Scientist: What is the target?

Colleague: It is the damage-inducible protein DinB from Acidobacteriota, or possibly one domain of it. The site spans helical surface and neighbouring loops.

Scientist: Here is the target sequence: MATRQPLDVGRELLHAFEHSTRVSEHLVSVLPPQLWHAESPNKRRDIAAIVAHMQSLRRTFAKLGGARPVAPPLKAASSTPLEACRALQQSREALTKLFEGALARGEGRIKGLPRRTVNMMLYLVQHEAHHRGQICGLARDLGHRLSSDDVMRIWGWKKL

And here is the starting design, a 64-residue minibinder: MDDYNLDEDKTPQGKRLLDAFLAFMRSDPGTPEHDRAAREHMRLAGQYDADLAKAMYRRRQADQ

Here is the predicted structure of the unmutated complex.
């Protein structure tokens, strides 16, 4: 301990979780607004609908875990990128506080959640990454490639 | 009505999807129960996504 920084797995997990949720907000903020409701070439969910789903999953686990305040939902058909960023910020804050408290108290399971604390955090990280991939793929199909800097930011090699 | 929020969807289809999702999440990986739950969840999620896509398409047709 005296010769090295101690490993605090809980703190590092919390930072990784929060970073994952911030990456999703960054992606929304850098996409051209005209793509938000653009029709998918394959008649699949558009970008707004994918982001609404991401927010819905965040809200589902926040509510099940008793997090407050409850962040607003997003309506895929009428939402805007600015509204989405604001809503995602609120759900990130609610979930971060929920997991921070559980980790600080050494709680291996949060009452109401279907998985143990760390597995819930990792599931949400995976879920966000999956849907960010869908968004990036759809944006490319619609003619928009992310800049090299934003690719680096999404992968964590450059600061947001 | 066409917008879906998993935590707010009161339809029978939305409730079935949420219940299937939670059953999958609660089951133990590596058991036959988990495999069955995962397949059922994926089936319902696929159906939900298809229904949502149809609703979005119909809305766009009506707006034209």

What are the answers based on?

Colleague: Every structure and outcome here is a computed prediction, with nothing measured in a lab. Each trial makes swaps in the best binder so far, the reference, and is compared with it.

Scientist: Trial 1 puts glutamine in place of Glu8, in the binder's opening loop. What happens?

Colleague: It ranks lower. Glu8 forms salt bridges with target Arg59 and Lys63, while the variant has no reliable pose. Glutamine is similar in size but neutral, so the charge probably matters.

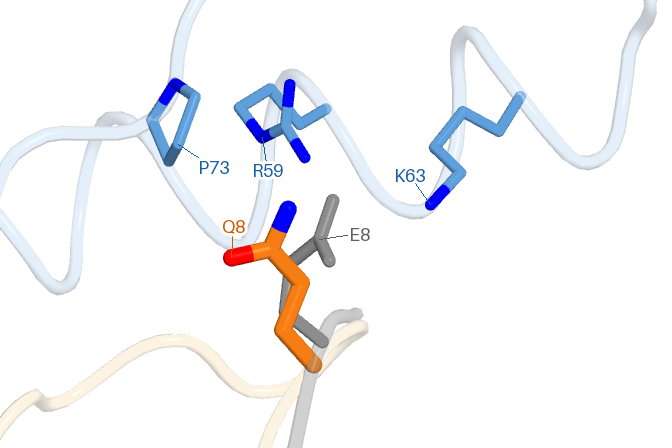
Glutamine in place of Glu8 near target Arg59, Lys63 and Pro73, with the old side chain gray, the new orange and target residues blue. In every panel, a dashed line is a polar contact in that particular model; the discussion ignores those that don't recur across predictions.

Scientist: Trial 2 has phenylalanine in place of Leu18, tyrosine in place of Phe21 and phenylalanine in place of Tyr57.

Colleague: Predicted affinity is far lower. Phe21, in the binder's first helix, rests against target Leu57, Phe61 and Tyr123; the other positions make only glancing contact. A hydroxyl may suit that oily patch poorly, but the new pose is uncertain and no swap is isolated.

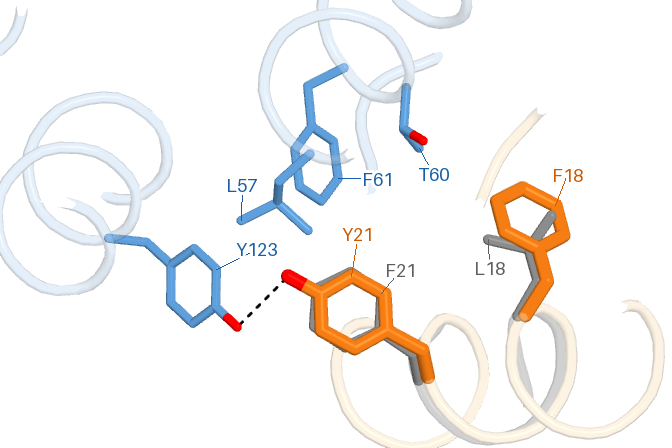
Tyrosine in place of Phe21 and phenylalanine in place of Leu18, near target Leu57, Thr60, Phe61 and Tyr123.

Scientist: Trial 3 combines glutamine in place of Glu8, tyrosine in place of His41 and leucine in place of Ala50.

Colleague: That ranks far lower, with no dependable pose. Glu8's charge is gone again. His41 and Ala50, in the binder's second helix, have no lasting target contact, so the contacts don't explain the larger drop.

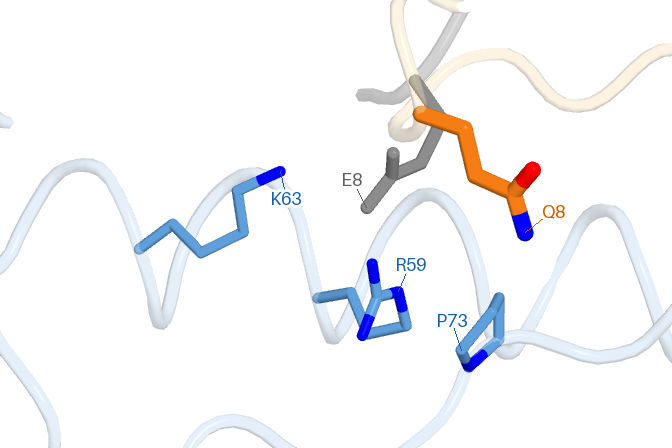
Glutamine in place of Glu8, near target Arg59, Lys63 and Pro73.

Scientist: What about trial 4, with phenylalanine in place of Leu6, glutamine in place of Leu52 and phenylalanine in place of Ala53?

Colleague: The set is expected to hurt. In the reference, Leu6's backbone hydrogen-bonds to target Ser56, Leu52 lies against target Arg45, and Ala53 grazes target Lys43. The bulky rings might crowd the interface, though the variant cannot be placed reliably.

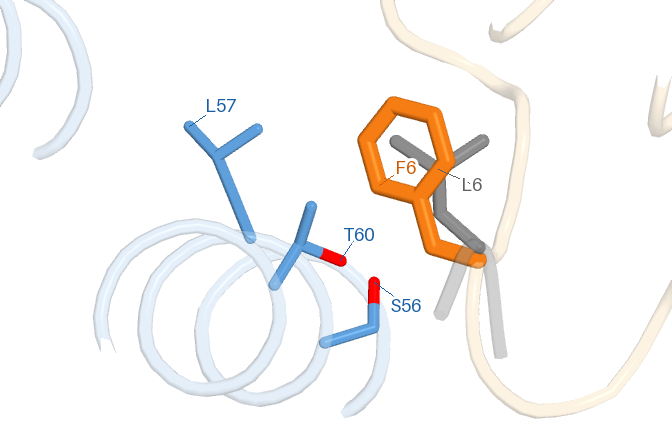
Phenylalanine in place of Leu6, near target Ser56, Leu57 and Thr60.

Scientist: Trial 5 brings aspartate in place of Asn5, arginine in place of Leu52 and phenylalanine in place of Arg60.

Colleague: It ranks far lower, and its pose is unresolved. Binder Arg60 pairs with target Asp46, which phenylalanine cannot do, and arginine at 52 would put a positive charge near target Arg45. Either could contribute, as could the swap at the lightly engaged Asn5.

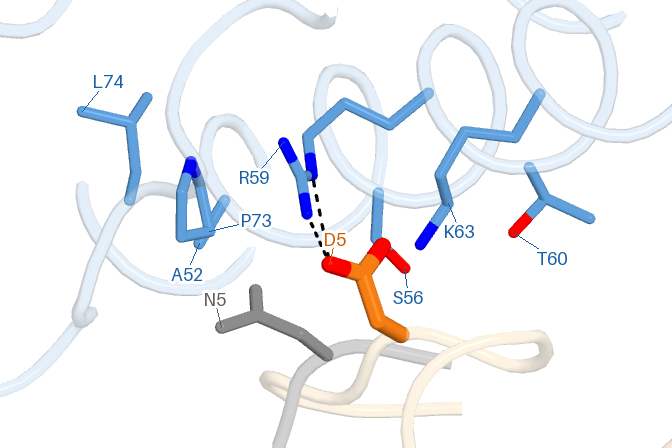
Aspartate in place of Asn5, near target Ala52, Ser56, Pro73 and Leu74.

Scientist: And trial 6, aspartate in place of Asn5 alone?

Colleague: Predicted affinity is lower. Asn5 only brushes target Ala52, Ser56, Pro73 and Leu74, and the variant has no trustworthy pose, so contacts explain little. Losing the amide's hydrogen-bond donor, or adding charge to an already acidic loop, may be responsible.

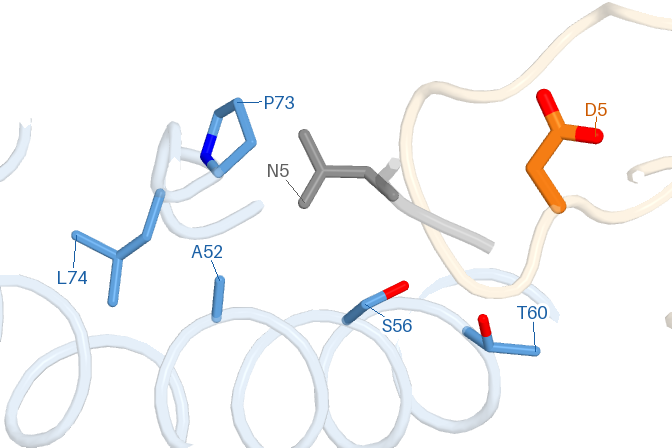
Aspartate in place of Asn5, laid onto the reference pose near target Ala52, Ser56, Pro73 and Leu74.

Scientist: Trial 7 uses asparagine in place of Leu18, isoleucine in place of Leu22 and tyrosine in place of His34.

Colleague: Together they are expected to hurt greatly. The original residues just skim target Thr60, Leu64 and Arg115, respectively, and no clear pose emerges. Asparagine and isoleucine favor helices less than leucine does, so the binder's own first helix may suffer.

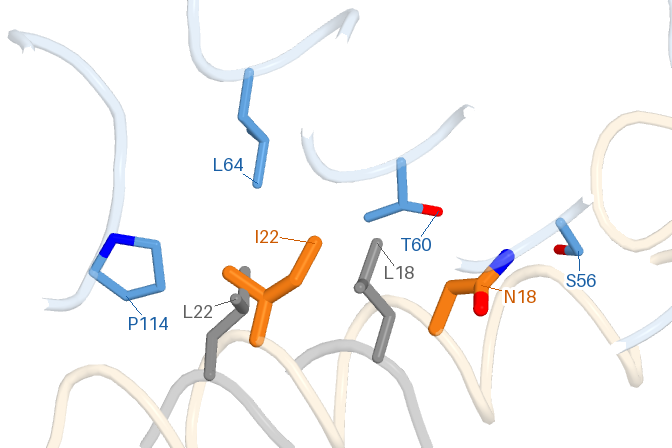
Isoleucine in place of Leu22 and asparagine in place of Leu18, near target Ser56, Thr60, Leu64 and Pro114.

Scientist: Trial 8 has tyrosine in place of Asp3, asparagine in place of Asp49 and glutamine in place of Leu52.

Colleague: This ranks higher and becomes the reference, with all three swaps carried forward. Position 3 gives up its contacts with target Lys75, Ala76 and Ala77. The salt bridge from binder residue 49 to target Arg45 fades to a light touch, and residue 52 leaves that arginine.

Meanwhile, binder Tyr4 gains packing on target Ala76, and binder Tyr57 settles against target Glu39, which binder Arg60 releases, and hydrogen-bonds to target Ser40's backbone. The benefit may come from these indirect adjustments, but no single swap can be credited.

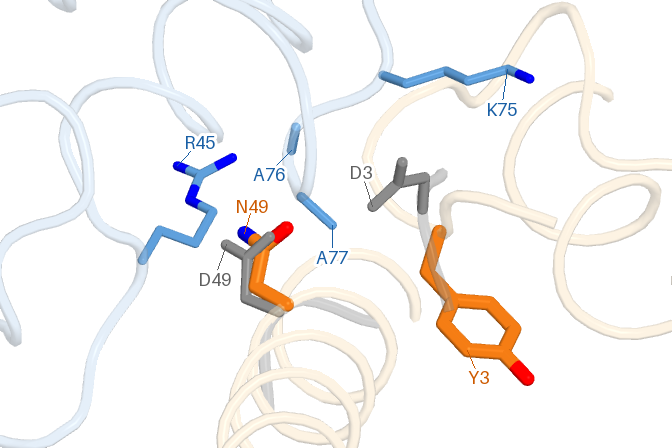
Tyrosine in place of Asp3 and asparagine in place of Asp49, near target Arg45, Lys75, Ala76 and Ala77.

Scientist: Trial 9 puts lysine in place of Asp2, asparagine in place of Asp7 and lysine in place of Arg59, all on the binder.

Colleague: Predicted affinity is far lower. Asp7 hydrogen-bonds to target Ser56 and forms salt bridges with target Arg59 and Lys63, whereas asparagine keeps only packing on target Thr60. Binder Asn5 also loses a hydrogen bond to target Leu74's backbone. The other swapped positions remain marginal, so neutralizing Asp7 is the likeliest cause.

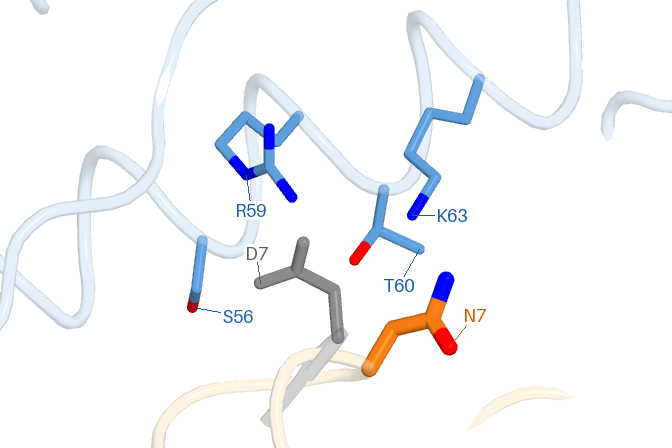
Asparagine in place of Asp7, near target Ser56, Arg59, Thr60 and Lys63.

Scientist: How does trial 10 fare, with alanine in place of Asp2, tyrosine in place of Leu22 and leucine in place of Arg26?

Colleague: It ranks far lower. Leu22 now rests on target Leu64 and Arg26 on target Pro114, while Asp2 is peripheral. Reshaping those first-helix side chains could spoil the fit, but without a settled pose that is conjecture.

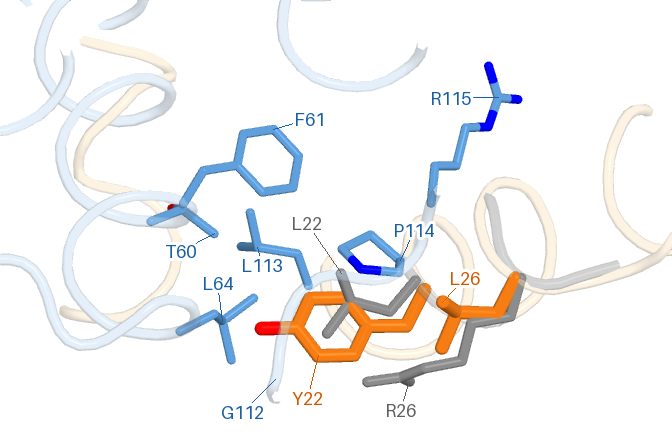
Tyrosine in place of Leu22 and leucine in place of Arg26, laid onto the reference pose near target Phe61, Leu64 and Pro114.

Scientist: Trial 11 is just glutamate in place of Arg26.

Colleague: That is expected to hurt badly, and it yields no reliable pose. Arg26 lies against target Pro114 without a salt bridge to the target, so contacts only partly explain this. Its long reach or positive charge may matter; glutamate and leucine both lack these.

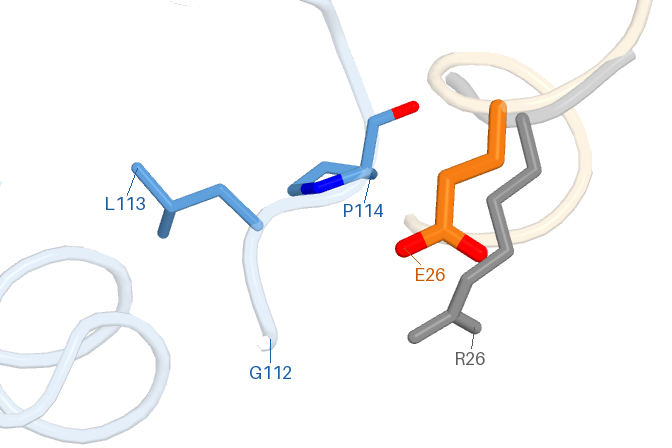
Glutamate in place of Arg26, laid onto the reference pose near target Gly112, Leu113 and Pro114.

Scientist: Trial 12 has tryptophan in place of Phe24, threonine in place of Met56 and lysine in place of Tyr57.

Colleague: The design ranks lower. Met56 lies against target Arg45 and Asp46. Tyr57 sits on target Glu39 and Lys43 and hydrogen-bonds to the target backbone at Ser40 and Arg44. Phe24 only grazes target Arg115. None of the replacements holds a contact, suggesting the second helix loosens from this target loop.

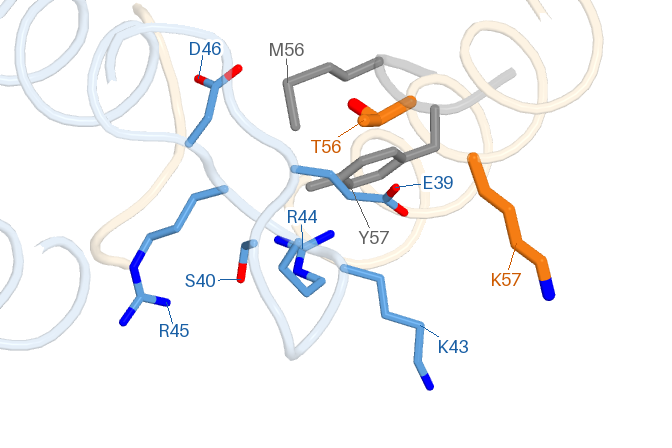
Lysine in place of Tyr57 and threonine in place of Met56, near target Glu39, Ser40, Lys43, Arg44, Arg45 and Asp46.

Scientist: In trial 13, it is glycine in place of Glu8, phenylalanine in place of Asn49 and phenylalanine in place of Tyr57.

Colleague: Predicted affinity is much lower, with the pose in doubt. Glycine cannot make Glu8's salt bridges, and phenylalanine lacks the hydroxyl that Tyr57 offers the target backbone. Asn49 has little contact to lose. The swaps' separate costs are unknown.

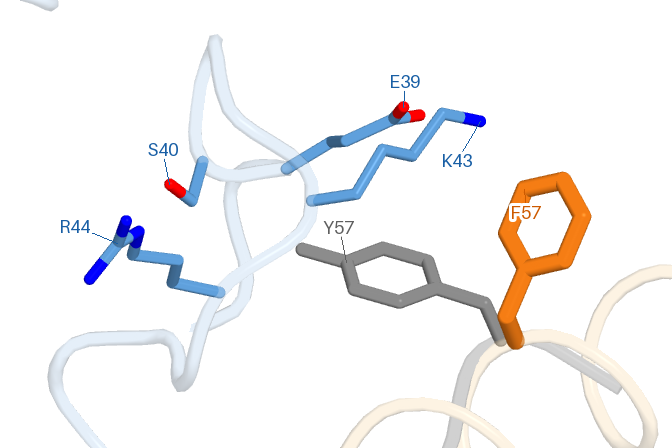
Phenylalanine in place of Tyr57, laid onto the reference pose near target Glu39, Ser40, Lys43 and Arg44.

Scientist: Trial 14 takes asparagine in place of Asp2, isoleucine in place of Phe24 and serine in place of Asn49.

Colleague: It ranks far lower. The original residues only brush target Ala76, Arg115 and Arg45, respectively, and the variant has no dependable placement. The contacts don't account for this one.

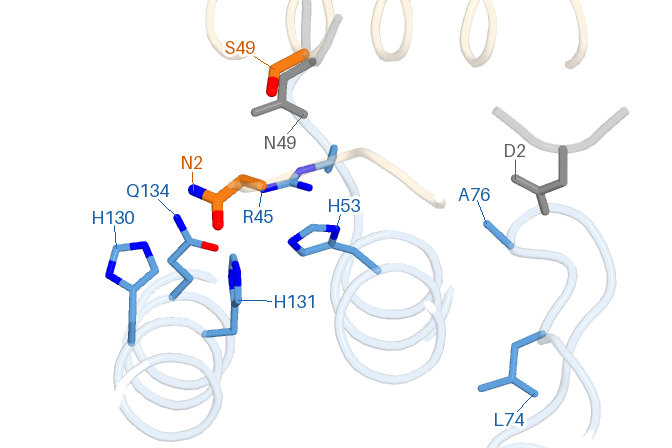
Asparagine in place of Asp2 and serine in place of Asn49, laid onto the reference pose near target Arg45, His53, Leu74 and Ala76.

Scientist: What of trial 15, with histidine in place of Leu6, isoleucine in place of Asp7 and threonine in place of Tyr57?

Colleague: These are expected to hurt a great deal. The binder shifts, and His6 loses the backbone hydrogen bond to target Ser56. Ile7 leans on target Ser56 and Leu57 but makes no salt bridges, while Thr57 scarcely reaches target Lys43. Oily packing apparently cannot make up for the lost polar network.

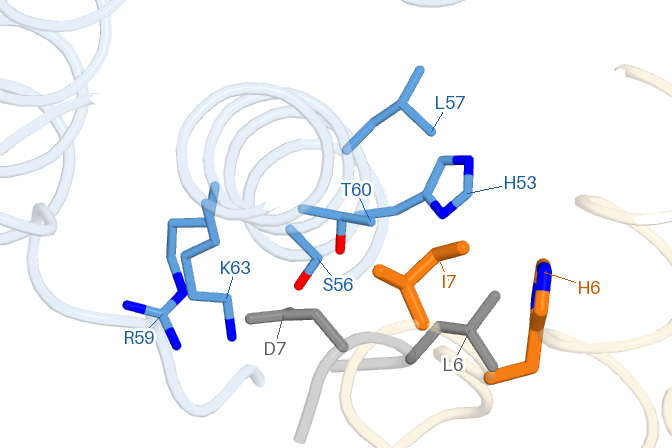
Isoleucine in place of Asp7 and histidine in place of Leu6, near target His53, Ser56, Leu57, Arg59 and Lys63.

Scientist: Trial 16 has aspartate in place of Asn5, glutamate in place of Asp7 and valine in place of Leu22.

Colleague: The combination ranks far lower and has no clear pose. Aspartate cannot ordinarily donate Asn5's hydrogen bond to target Leu74's backbone. Glutamate keeps Asp7's charge but may be too long for its network, and valine may fall short of target Leu64.

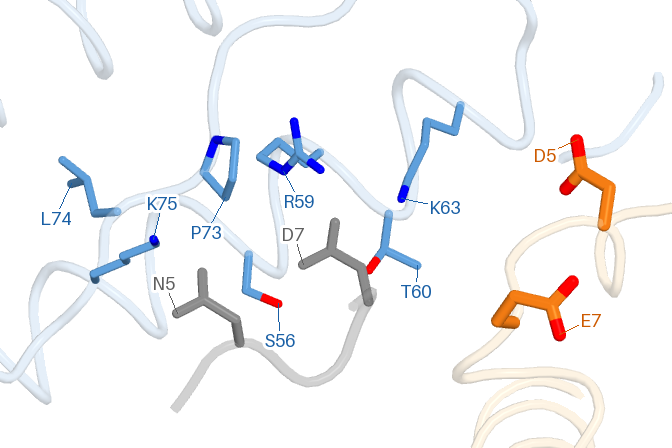
Glutamate in place of Asp7 and aspartate in place of Asn5, laid onto the reference pose near target Ser56, Arg59, Lys63 and Leu74.

Scientist: Trial 17 is arginine in place of Tyr57, by itself.

Colleague: Predicted affinity is lower. Tyrosine's packing and backbone hydrogen bonds vanish, and arginine finds no stable partner, even with target Glu39 nearby. Binder Tyr4 also loses its packing on target Arg45, Ala49 and Ala76. This loop seems to suit a rigid ring with a hydroxyl.

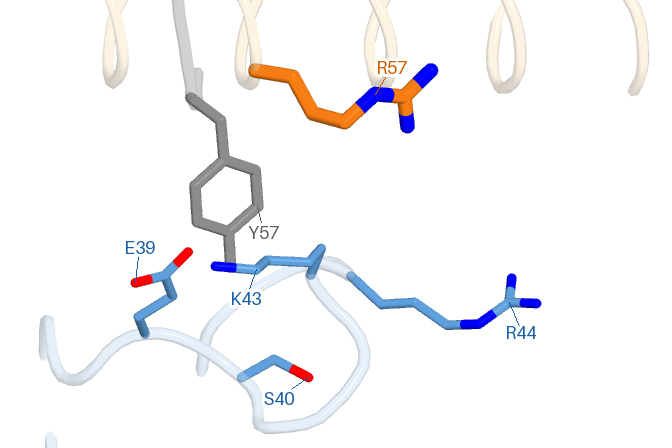
Arginine in place of Tyr57, near target Glu39, Ser40, Lys43 and Arg44.

Scientist: Trial 18 is aspartate in place of Asn49, by itself.

Colleague: Predicted affinity is far higher, and this becomes the reference. Asparagine only grazes target Arg45, while the similarly shaped aspartate restores the starting salt bridge. Charge pairing probably explains the gain, despite binder Tyr4 leaving target Ala76. It also suggests that trial 8 ranks higher in spite of its asparagine.

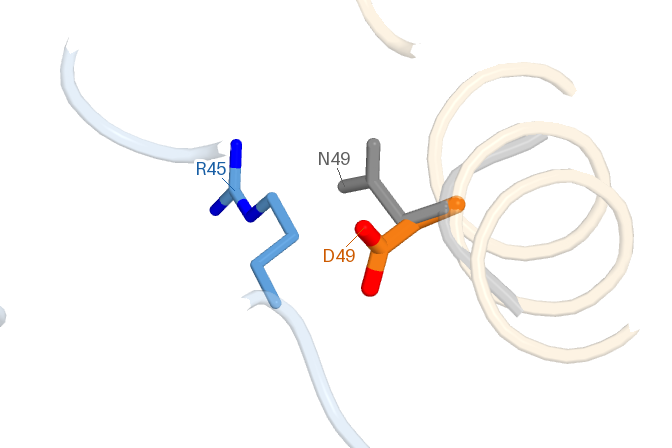
Aspartate in place of Asn49, beside target Arg45.

Scientist: Trial 19 brings aspartate in place of Glu8, leucine in place of Phe21 and isoleucine in place of Arg60.

Colleague: It ranks far lower. Asp8 keeps the salt bridge to target Arg59 and adds target Lys63. However, Leu21 hardly reaches the patch of target Leu57, Phe61 and Tyr123, and Ile60 loses both the pairing with target Asp46 and a hydrogen bond to target His37's backbone. Those losses are the likelier causes.

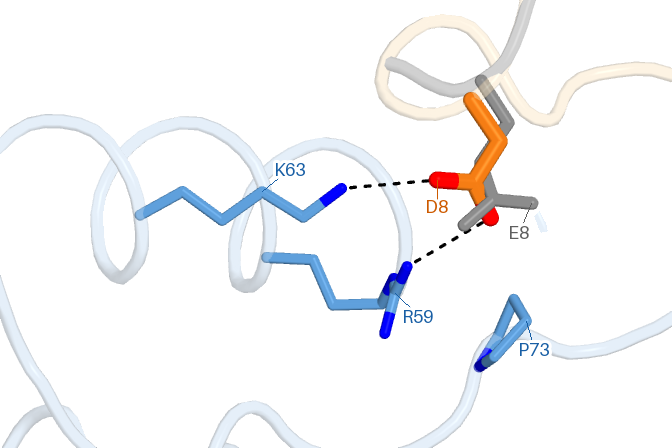
Aspartate in place of Glu8, near target Arg59, Lys63 and Pro73.

Scientist: Which design is best overall?

Colleague: The one from trial 18, which ranks far higher than the start and has a confidently predicted interface. Its net changes are tyrosine in place of Asp3 and glutamine in place of Leu52. Its sequence is: MDYYNLDEDKTPQGKRLLDAFLAFMRSDPGTPEHDRAAREHMRLAGQYDADQAKAMYRRRQADQ

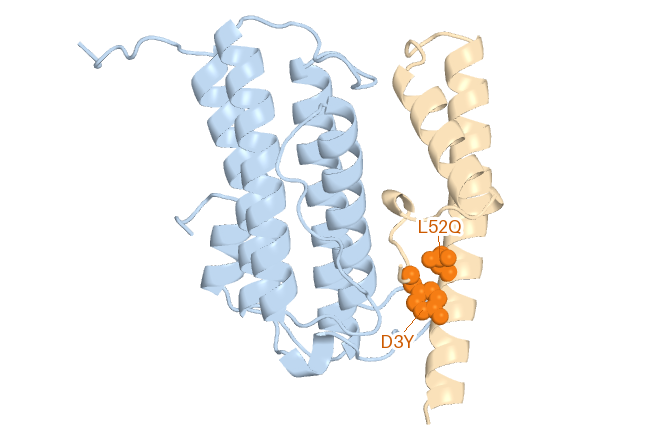
The whole final complex, with the target pale blue, the binder pale orange and side chains that differ from the start as orange spheres.

Scientist: So what does this target want from a binder?

Colleague: The predictions favor acidic side chains opposite its positive ones: binder Asp7 and Glu8 toward target Arg59 and Lys63, and binder Asp49 toward target Arg45. Binder Asn5 supplies a donor for target Leu74's backbone.

On the first helix, they favor oily Phe21 and Met25 against the patch around target Phe61 and Tyr123, Leu22 on target Leu64, and long Arg26 on target Pro114. On the second, they favor Tyr57 along the target loop from Glu39 to Arg44, and positive Arg60 opposite target Asp46.

Single swaps argue against neutral amides at binder positions 8 and 49, acids at 5 and 26, and arginine at 57. The advice for positions 7, 21, 22 and 60 rests on contacts and combined swaps, and for Met25 on contacts alone. Avoid assuming that a lightly touching residue is free to change.